Nanobody design against a bacterial ester cyclase

The target is an ester cyclase from a Bacteroidota bacterium, possibly one domain of the full protein.

Target sequence: MNKNEELVRNVFKVWETGNTEEIEQYTDSNFMEHTPDPAFKSDKKGIEYVKDLISTYREAFSNLKVDIKQVITNENKAVVYSTFKGKHTGMLNDIPPTNKEVSFDNIDIMEINNGKISGHWGIADNLNLMMQIGVLTEAELHPH

Starting nanobody: EVQLVESGGGLVQAGGSLRLSCVASGIGANVNNMAWYRQPPGNERDWVATILGDTLSYADSVKGRFTVSRDNAKNTLYLQMNSLEPEDTATYYCWDIRLKIWGQGTLVTVSS

In silico complex, binder last:
């Protein structure tokens, strides 16, 4: 396992444990989020944004697990395909708990400089998540 | 301006039942996407139940005892509470998920 793959796997371990202070050893002080979630209302930047995001997901989902499906690396980037799994037992972006089991896919692109993550782009399958917890139905997805 | 008003709280013996109401009023008011919360004395608000369209969800502590329903013609959300226990003593609030507004609350006291 190369060092960049080990780095990103360690980051996702923090999502599973909730020990958010550990993110500091993996993240550059000038870290930039390039695809911030507009529904996630945080005025924090850099590492503190990352800690806040992890804490938010940990509060929303109990027994959170990250099933890493693929990791593709080069010298300064990693792409991670993963599935987040858990139970919706807490507040999620003003959505109260539903106690539904969830399983939703994520793609994360991480920029790596000097052995630390310096940038992130991400896409989550939020449509699937919203259908699983009952916010959206198949009927609401039909145009007519 | 939409307002939510809870009612139906009161004093009840353990093992008893109560039905709470939450009436939504104002332009655009509905009860399609709602939740019930409760705040025990001296504690934070705890989630009780969620209704999203036709999908119902309940906290483990109230499953089988509490039932959420609605009457759309009256813009009213209900919480039927059966087999009440002293631990159910709390102020009960309804919450509109889309508008992000709380009702005023209704106190339920369950005596042993």
């Amino acid at each position: 396992m190369n060092k960049n793959e080990e780095l990103v796997r360690n980051v996702f371990k923090v999502w599973e444990t909730g020990n958010t202070e550990e993110i500091e050893q993996y993240t550059d002080s000038n870290f930039m989020e390039h695809t911030p979630d507009p529904a996630f209302k945080s005025d924090k930047k850099g590492i503190e944004y990352v800690k806040d995001l992890i804490s938010t997901y940990r509060e929303a989902f109990s027994n959170l697990k990250v099933d890493i499906k693929q990791v593709i690396t080069n010298e300064n980037k990693a792409v991670v395909y993963s599935t987040f799994k858990g139970k919706h037992t807490g507040m999620l972006n003003d959505i109260p708990p539903t106690n539904k089991e969830v399983s939703f896919d994520n793609i994360d692109i991480m920029e790596i400089n000097n052995g630390k993550i310096s940038g992130h782009w991400g896409i989550a399958d939020n449509l699937n998540l919203m259908m699983q917890i009952g916010v959206l139905t198949e009927a609401e997805l039909h145009p007519h | 301006e939409v307002q939510l008003v809870e009612s139906g709280g009161g004093l009840v013996q353990a093992g008893g039942s109560l039905r709470l109401s939450c009436v939504a009023s104002g332009i655009g008011a509905n009860v399609n996407n709602m939740a019930w919360y409760r705040q025990p004395p001296g504690n934070e608000r705890d989630w009780v139940a969620t209704i999203l369209g036709d999908t119902l969800s309940y906290a483990d502590s109230v499953k089988g005892r509490f039932t959420v329903s609605r009457d759309n013609a009256k813009n009213t959300l209900y919480l039927q509470m059966n087999s009440l226990e002293p631990e159910d003593t709390a102020t009960y609030y309804c919450w509109d998920i889309r508008l992000k507004i709380w009702g005023q609350g209704t106190l339920v006291t369950v005596s042993s």

The site centers on a target loop and the start of a strand, from Asp94 through Asn99. Both chains are numbered sequentially, without an antibody scheme. All structures here are models, and every binding outcome is predicted from them rather than measured. Each mutant is made from the best design so far, called the parent sequence.

1. S57Y, A59L and K100N. Binder Ser57 hydrogen-bonds to the backbone of target Thr98, Ala59 grazes target Asn99, and binder Lys100 forms a salt bridge with target Asp94. Relative to the parent sequence, predicted binding deteriorates. No reliable pose emerges, and the edits cannot be judged separately.

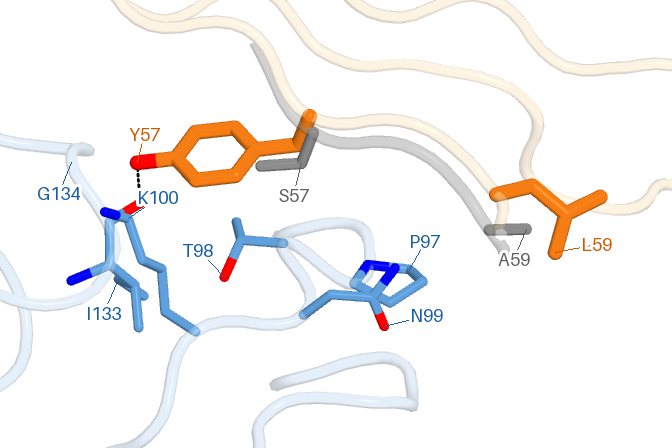
S57Y and A59L near target Pro97, Thr98 and Asn99, with old side chains gray, new ones orange and target residues blue. Throughout, dashed lines are the polar contacts of just the one model drawn; the description keeps to bonds found in a majority of the models.

2. K100G. Binder Lys100, in CDR3, pairs with target Asp94 but also sits near the like charge of target Lys41. After this edit, predicted affinity is lower, and the pose is uncertain. Glycine may loosen the loop as well as removing the salt bridge.

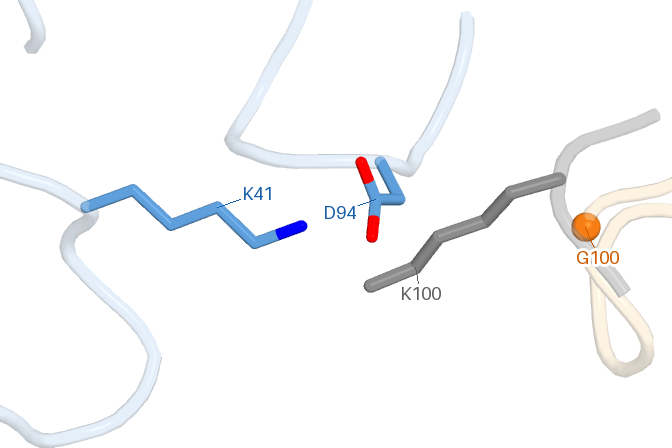
K100G with target Lys41 and Asp94.

3. S57A. Ser57, in the binder's CDR2, rests against target Thr98 and hydrogen-bonds to its backbone. The edit is predicted to make a better binder, and it is kept. Ala57 packs against target Thr98 and Asn99, so a methyl group seems sufficient here. Binder Tyr58 loses its backbone bond to Asn99, while binder Thr55 and Arg98 gain hydrogen bonds to target Lys100 and Val135, respectively.

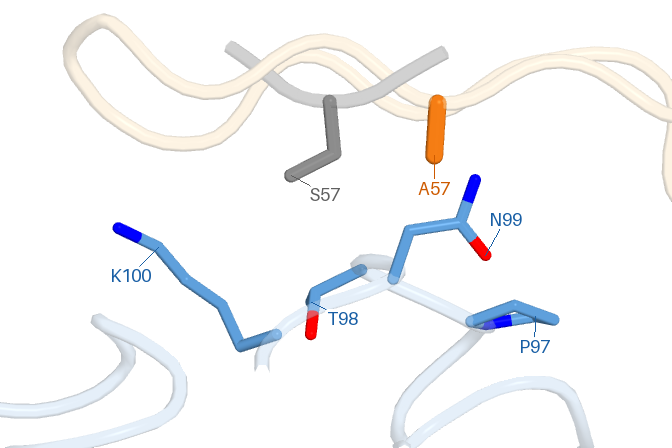
S57A with target Pro97, Thr98 and Asn99.

4. T50D, L52R and I97V. Binder Thr50 hydrogen-bonds to the backbone of target Pro97, Leu52 contacts target Gly134 and Val135, and Ile97 lies against target Pro96. Together the edits strongly disfavor predicted binding, leaving no dependable pose. Putting charges against a largely nonpolar surface is a plausible cause, though no edit is isolated.

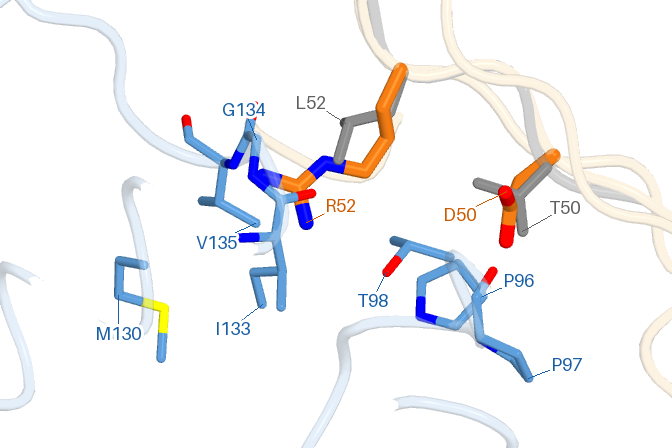
T50D and L52R overlaid on the parent pose, near target Pro97, Gly134 and Val135.

5. T55R. Binder Thr55, in CDR2, touches target Thr98 and hydrogen-bonds to target Lys100. The change greatly decreases predicted affinity, and the model finds no convincing complex. Arginine probably brings too much bulk, along with a positive charge beside that lysine.

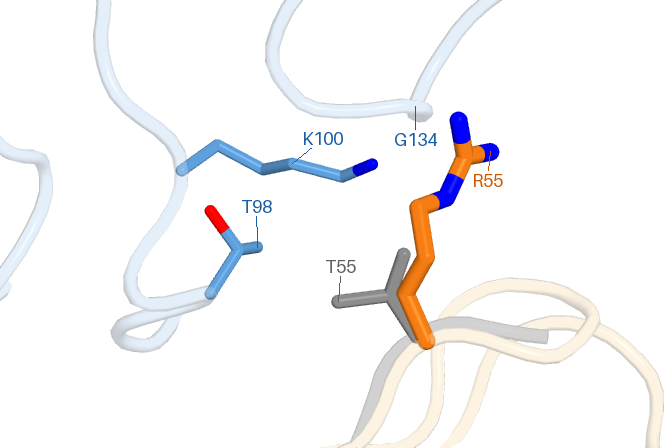
T55R overlaid on the parent pose, near target Thr98 and Lys100.

6. A57H. Binder Ala57 sits against target Thr98 and Asn99. Relative to the parent sequence, modeled binding deteriorates sharply. The pose is unresolved, but an imidazole ring likely cannot fit where the methyl group does.

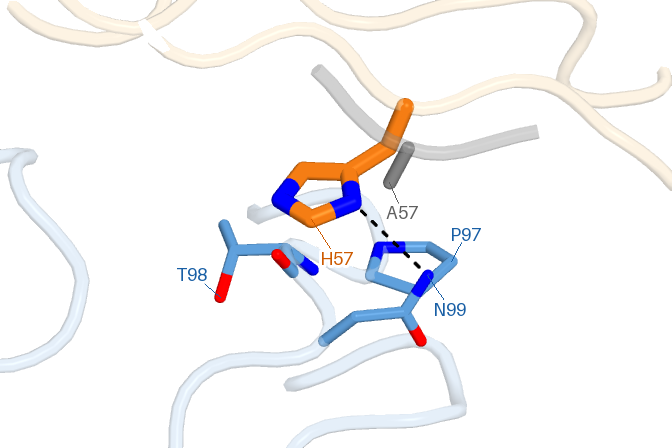
A57H with target Pro97, Thr98 and Asn99.

7. T50I. Binder Thr50, in CDR2, hydrogen-bonds to the backbone of target Pro97. After the edit, computed affinity is much lower, with no trustworthy pose. Isoleucine keeps the branched shape but replaces the hydroxyl with a larger nonpolar group, suggesting that the hydrogen bond or the close fit matters.

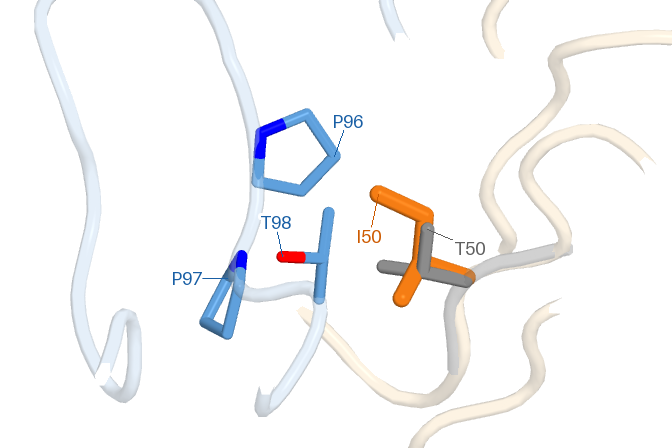
T50I overlaid on the parent pose, near target Pro96, Pro97 and Thr98.

8. T55S. Binder Thr55 contacts target Thr98 and Lys100, hydrogen-bonding to the latter. Against the parent sequence, this is predicted to be a far better binder, and it carries forward. Ser55 bonds to the Thr98 backbone and still touches the lysine. Binder Thr50 now packs against target Pro97 and Thr98, and binder Asn33 bonds to the backbone of target Gly134. Dropping a methyl group may let CDR2 settle closer.

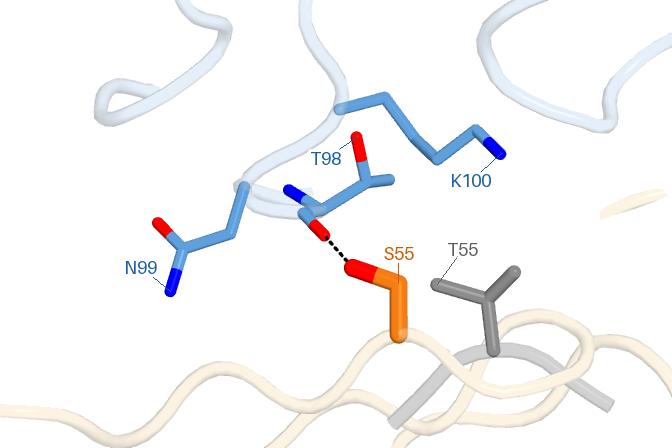
T55S with target Thr98, Asn99 and Lys100.

9. N33L, L52Y and S55F. Binder Asn33 and Ser55 bond to the target backbone at Gly134 and Thr98, respectively, while Leu52 touches target Thr98, Lys100, Ile133 and Gly134. The combination strongly disfavors predicted binding and yields no reliable pose. Lost hydrogen bonds and crowding by the aromatic rings could both contribute.

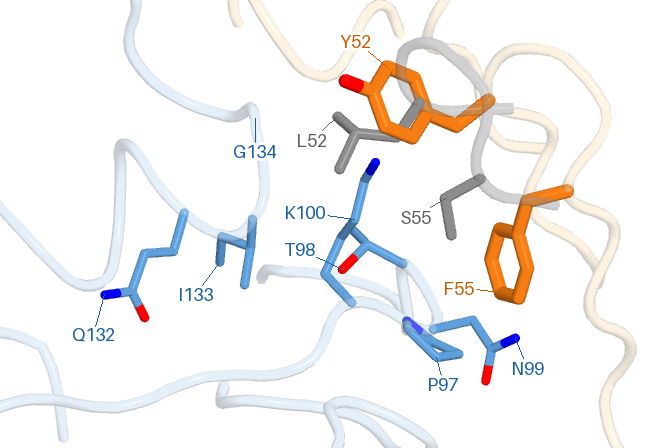
L52Y and S55F near target Thr98, Lys100, Ile133 and Gly134.

10. L52V, G53P and R98V. Binder Leu52 spans target Thr98, Lys100, Ile133 and Gly134, Gly53 has no stable contact, and Arg98 pairs with target Glu140. These changes increase predicted affinity, and all are kept. Val52 retains only the Thr98 contact, the Pro53 backbone bonds to target Lys100, and Val98 trades the salt bridge for packing against target Val135. Proline may stiffen CDR2 usefully, but the credit belongs to the set.

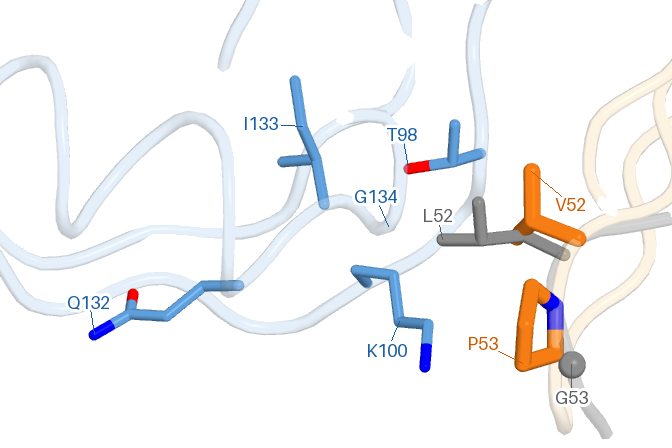
L52V and G53P near target Thr98, Lys100 and Gly134.

11. T50L. Binder Thr50 packs against target Pro97 and Thr98 and bonds to the Pro97 backbone. Relative to the parent sequence, predicted binding deteriorates severely, with no settled pose. Like isoleucine, leucine is larger and lacks a hydroxyl, so the same explanation probably applies.

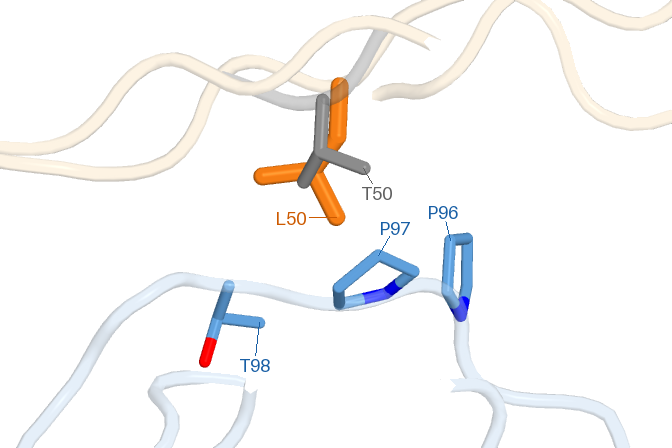
T50L with target Pro96, Pro97 and Thr98.

12. T50Y, V52I and I97F. Binder Thr50 bonds to target Pro97, Val52 touches target Thr98, and Ile97 contacts target Ile95, Pro96 and Val135. After these edits, predicted affinity is far lower and no credible pose remains. Every side chain grows, so crowding is likely, and losing Thr50 might be enough by itself.

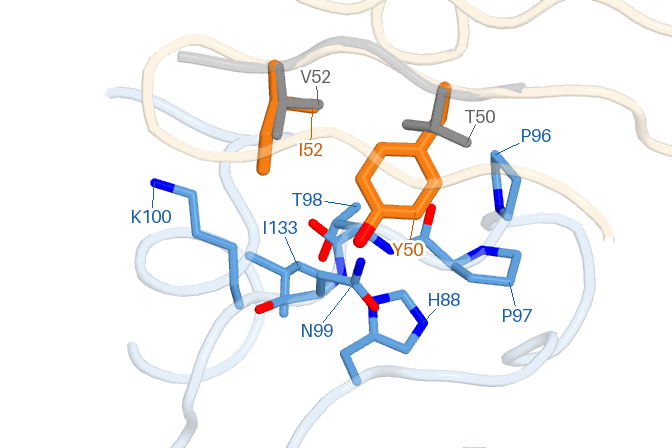
T50Y and V52I overlaid on the parent pose, near target Pro96, Pro97 and Thr98.

13. P53D, D54G and K100L. The backbone of binder Pro53 bonds to target Lys100, which Asp54 only brushes, and the binder's own Lys100 pairs with target Asp94. Predicted binding is about unchanged, so the parent sequence stays. Asp53 forms a salt bridge with target Lys100, while Gly54 and Leu100 make no lasting contact. The new charge pair may offset the lost one, which suggests the Asp94 bridge is not essential.

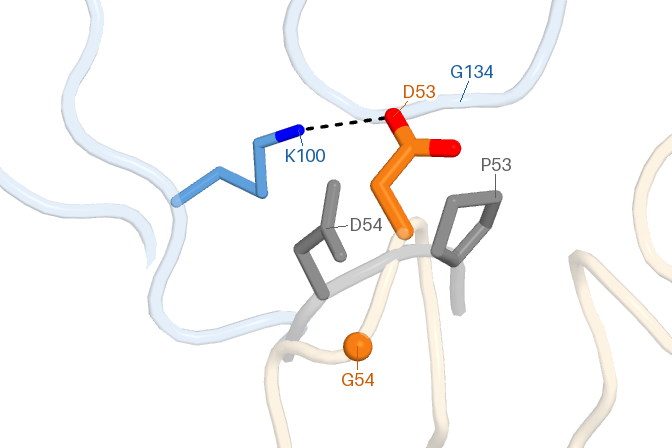
P53D and D54G near target Lys100 and Gly134.

14. V52N. Binder Val52 rests against target Thr98. Applied to the parent sequence, the edit disfavors predicted binding. Asn52 only skims target Thr98, Ile133 and Gly134. Binder Pro53 loses its bond to target Lys100, although binder Asp54 gains a salt bridge there. A polar amide probably fills this spot less well than valine.

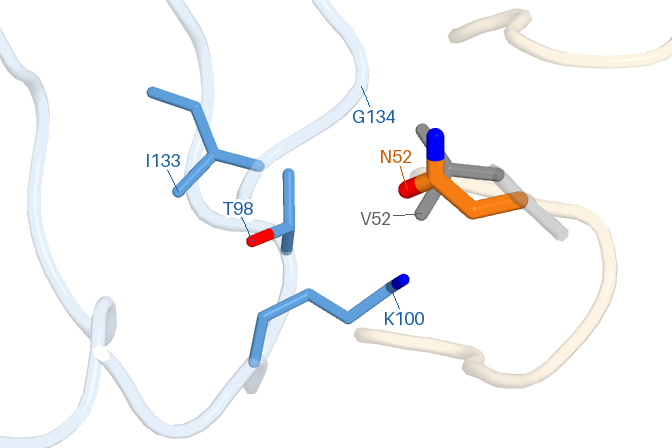
V52N with target Thr98, Lys100, Ile133 and Gly134.

15. P53Q, D54W and S55N. Binder Pro53 and Ser55 hydrogen-bond to target Lys100 and Thr98, respectively, and Asp54 sits at the edge of that lysine. The changes sharply decrease computed affinity, and the pose becomes uncertain. Larger side chains may disrupt this CDR2 turn, but no single edit can be blamed.

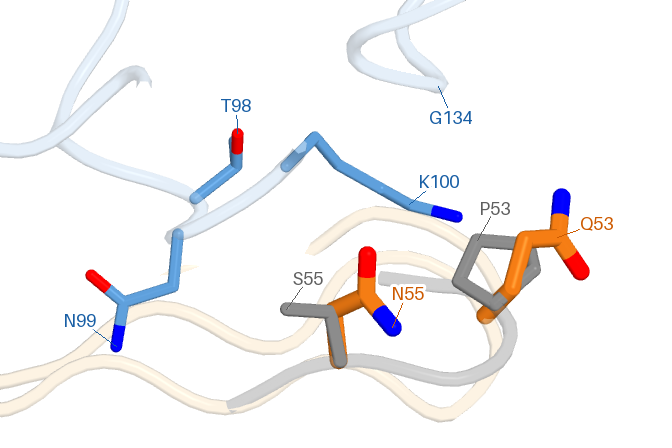
P53Q and S55N overlaid on the parent pose, near target Thr98, Asn99 and Lys100.

16. A57Q. Binder Ala57 lies against target Pro97, Thr98 and Asn99. Relative to the parent sequence, predicted binding deteriorates greatly. Gln57 reaches only Asn99, and binder Leu56 loses its backbone bond to that residue. The longer side chain seems to push the chains apart, consistent with the histidine result.

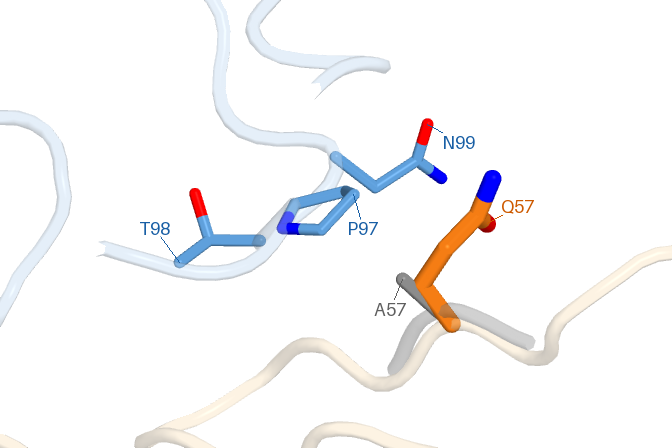
A57Q with target Pro97, Thr98 and Asn99.

17. N33R. Binder Asn33, in CDR1, bonds to the backbone of target Gly134. After the edit, predicted affinity is higher, and it is kept. Arg33 lies along target Gly134 and Val135, bonds to the Val135 backbone and forms a salt bridge with target Glu140. Its reach and charge likely outweigh the lost contact between binder Val98 and Val135.

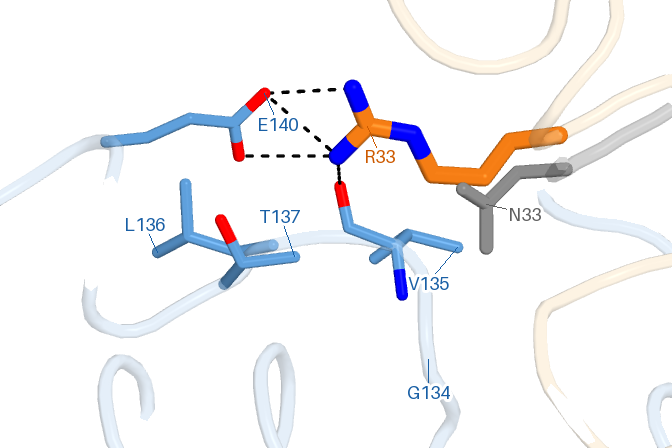
N33R with target Gly134, Val135 and Glu140.

The best design overall carries N33R, L52V, G53P, T55S, S57A and R98V. It is predicted to bind far better than the starting nanobody, with a confidently modeled interface.

Final sequence: EVQLVESGGGLVQAGGSLRLSCVASGIGANVNRMAWYRQPPGNERDWVATIVPDSLAYADSVKGRFTVSRDNAKNTLYLQMNSLEPEDTATYYCWDIVLKIWGQGTLVTVSS

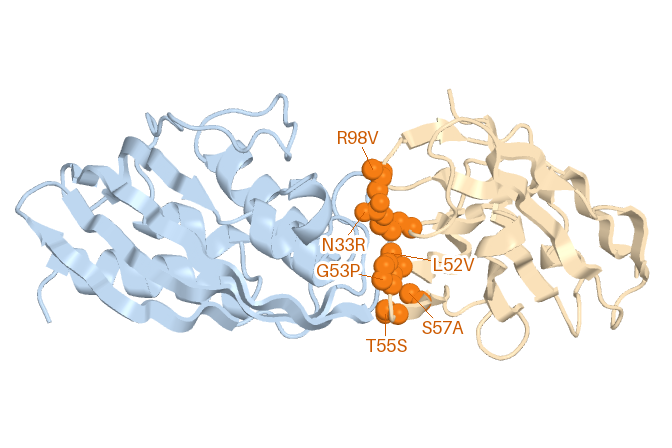
The final complex, with the target pale blue, the binder pale orange and side chains that differ from the start as orange spheres.

Against this target, the predictions favor a compact CDR2 fitted closely to target Pro97 through Lys100. That means small hydroxyl side chains at binder positions 50 and 55, where threonine and serine bond to the target backbone, with alanine at 57 and a nonpolar residue such as valine at 52. Binder Trp47 and Ile97 cover target Pro96, though neither is tested alone.

Charge is favored toward the edges, most clearly with binder Arg33 reaching target Glu140. The pairing of binder Lys100 with target Asp94 looks useful but replaceable. The models argue against larger side chains at binder positions 50, 55 and 57, asparagine at 52 and glycine at 100.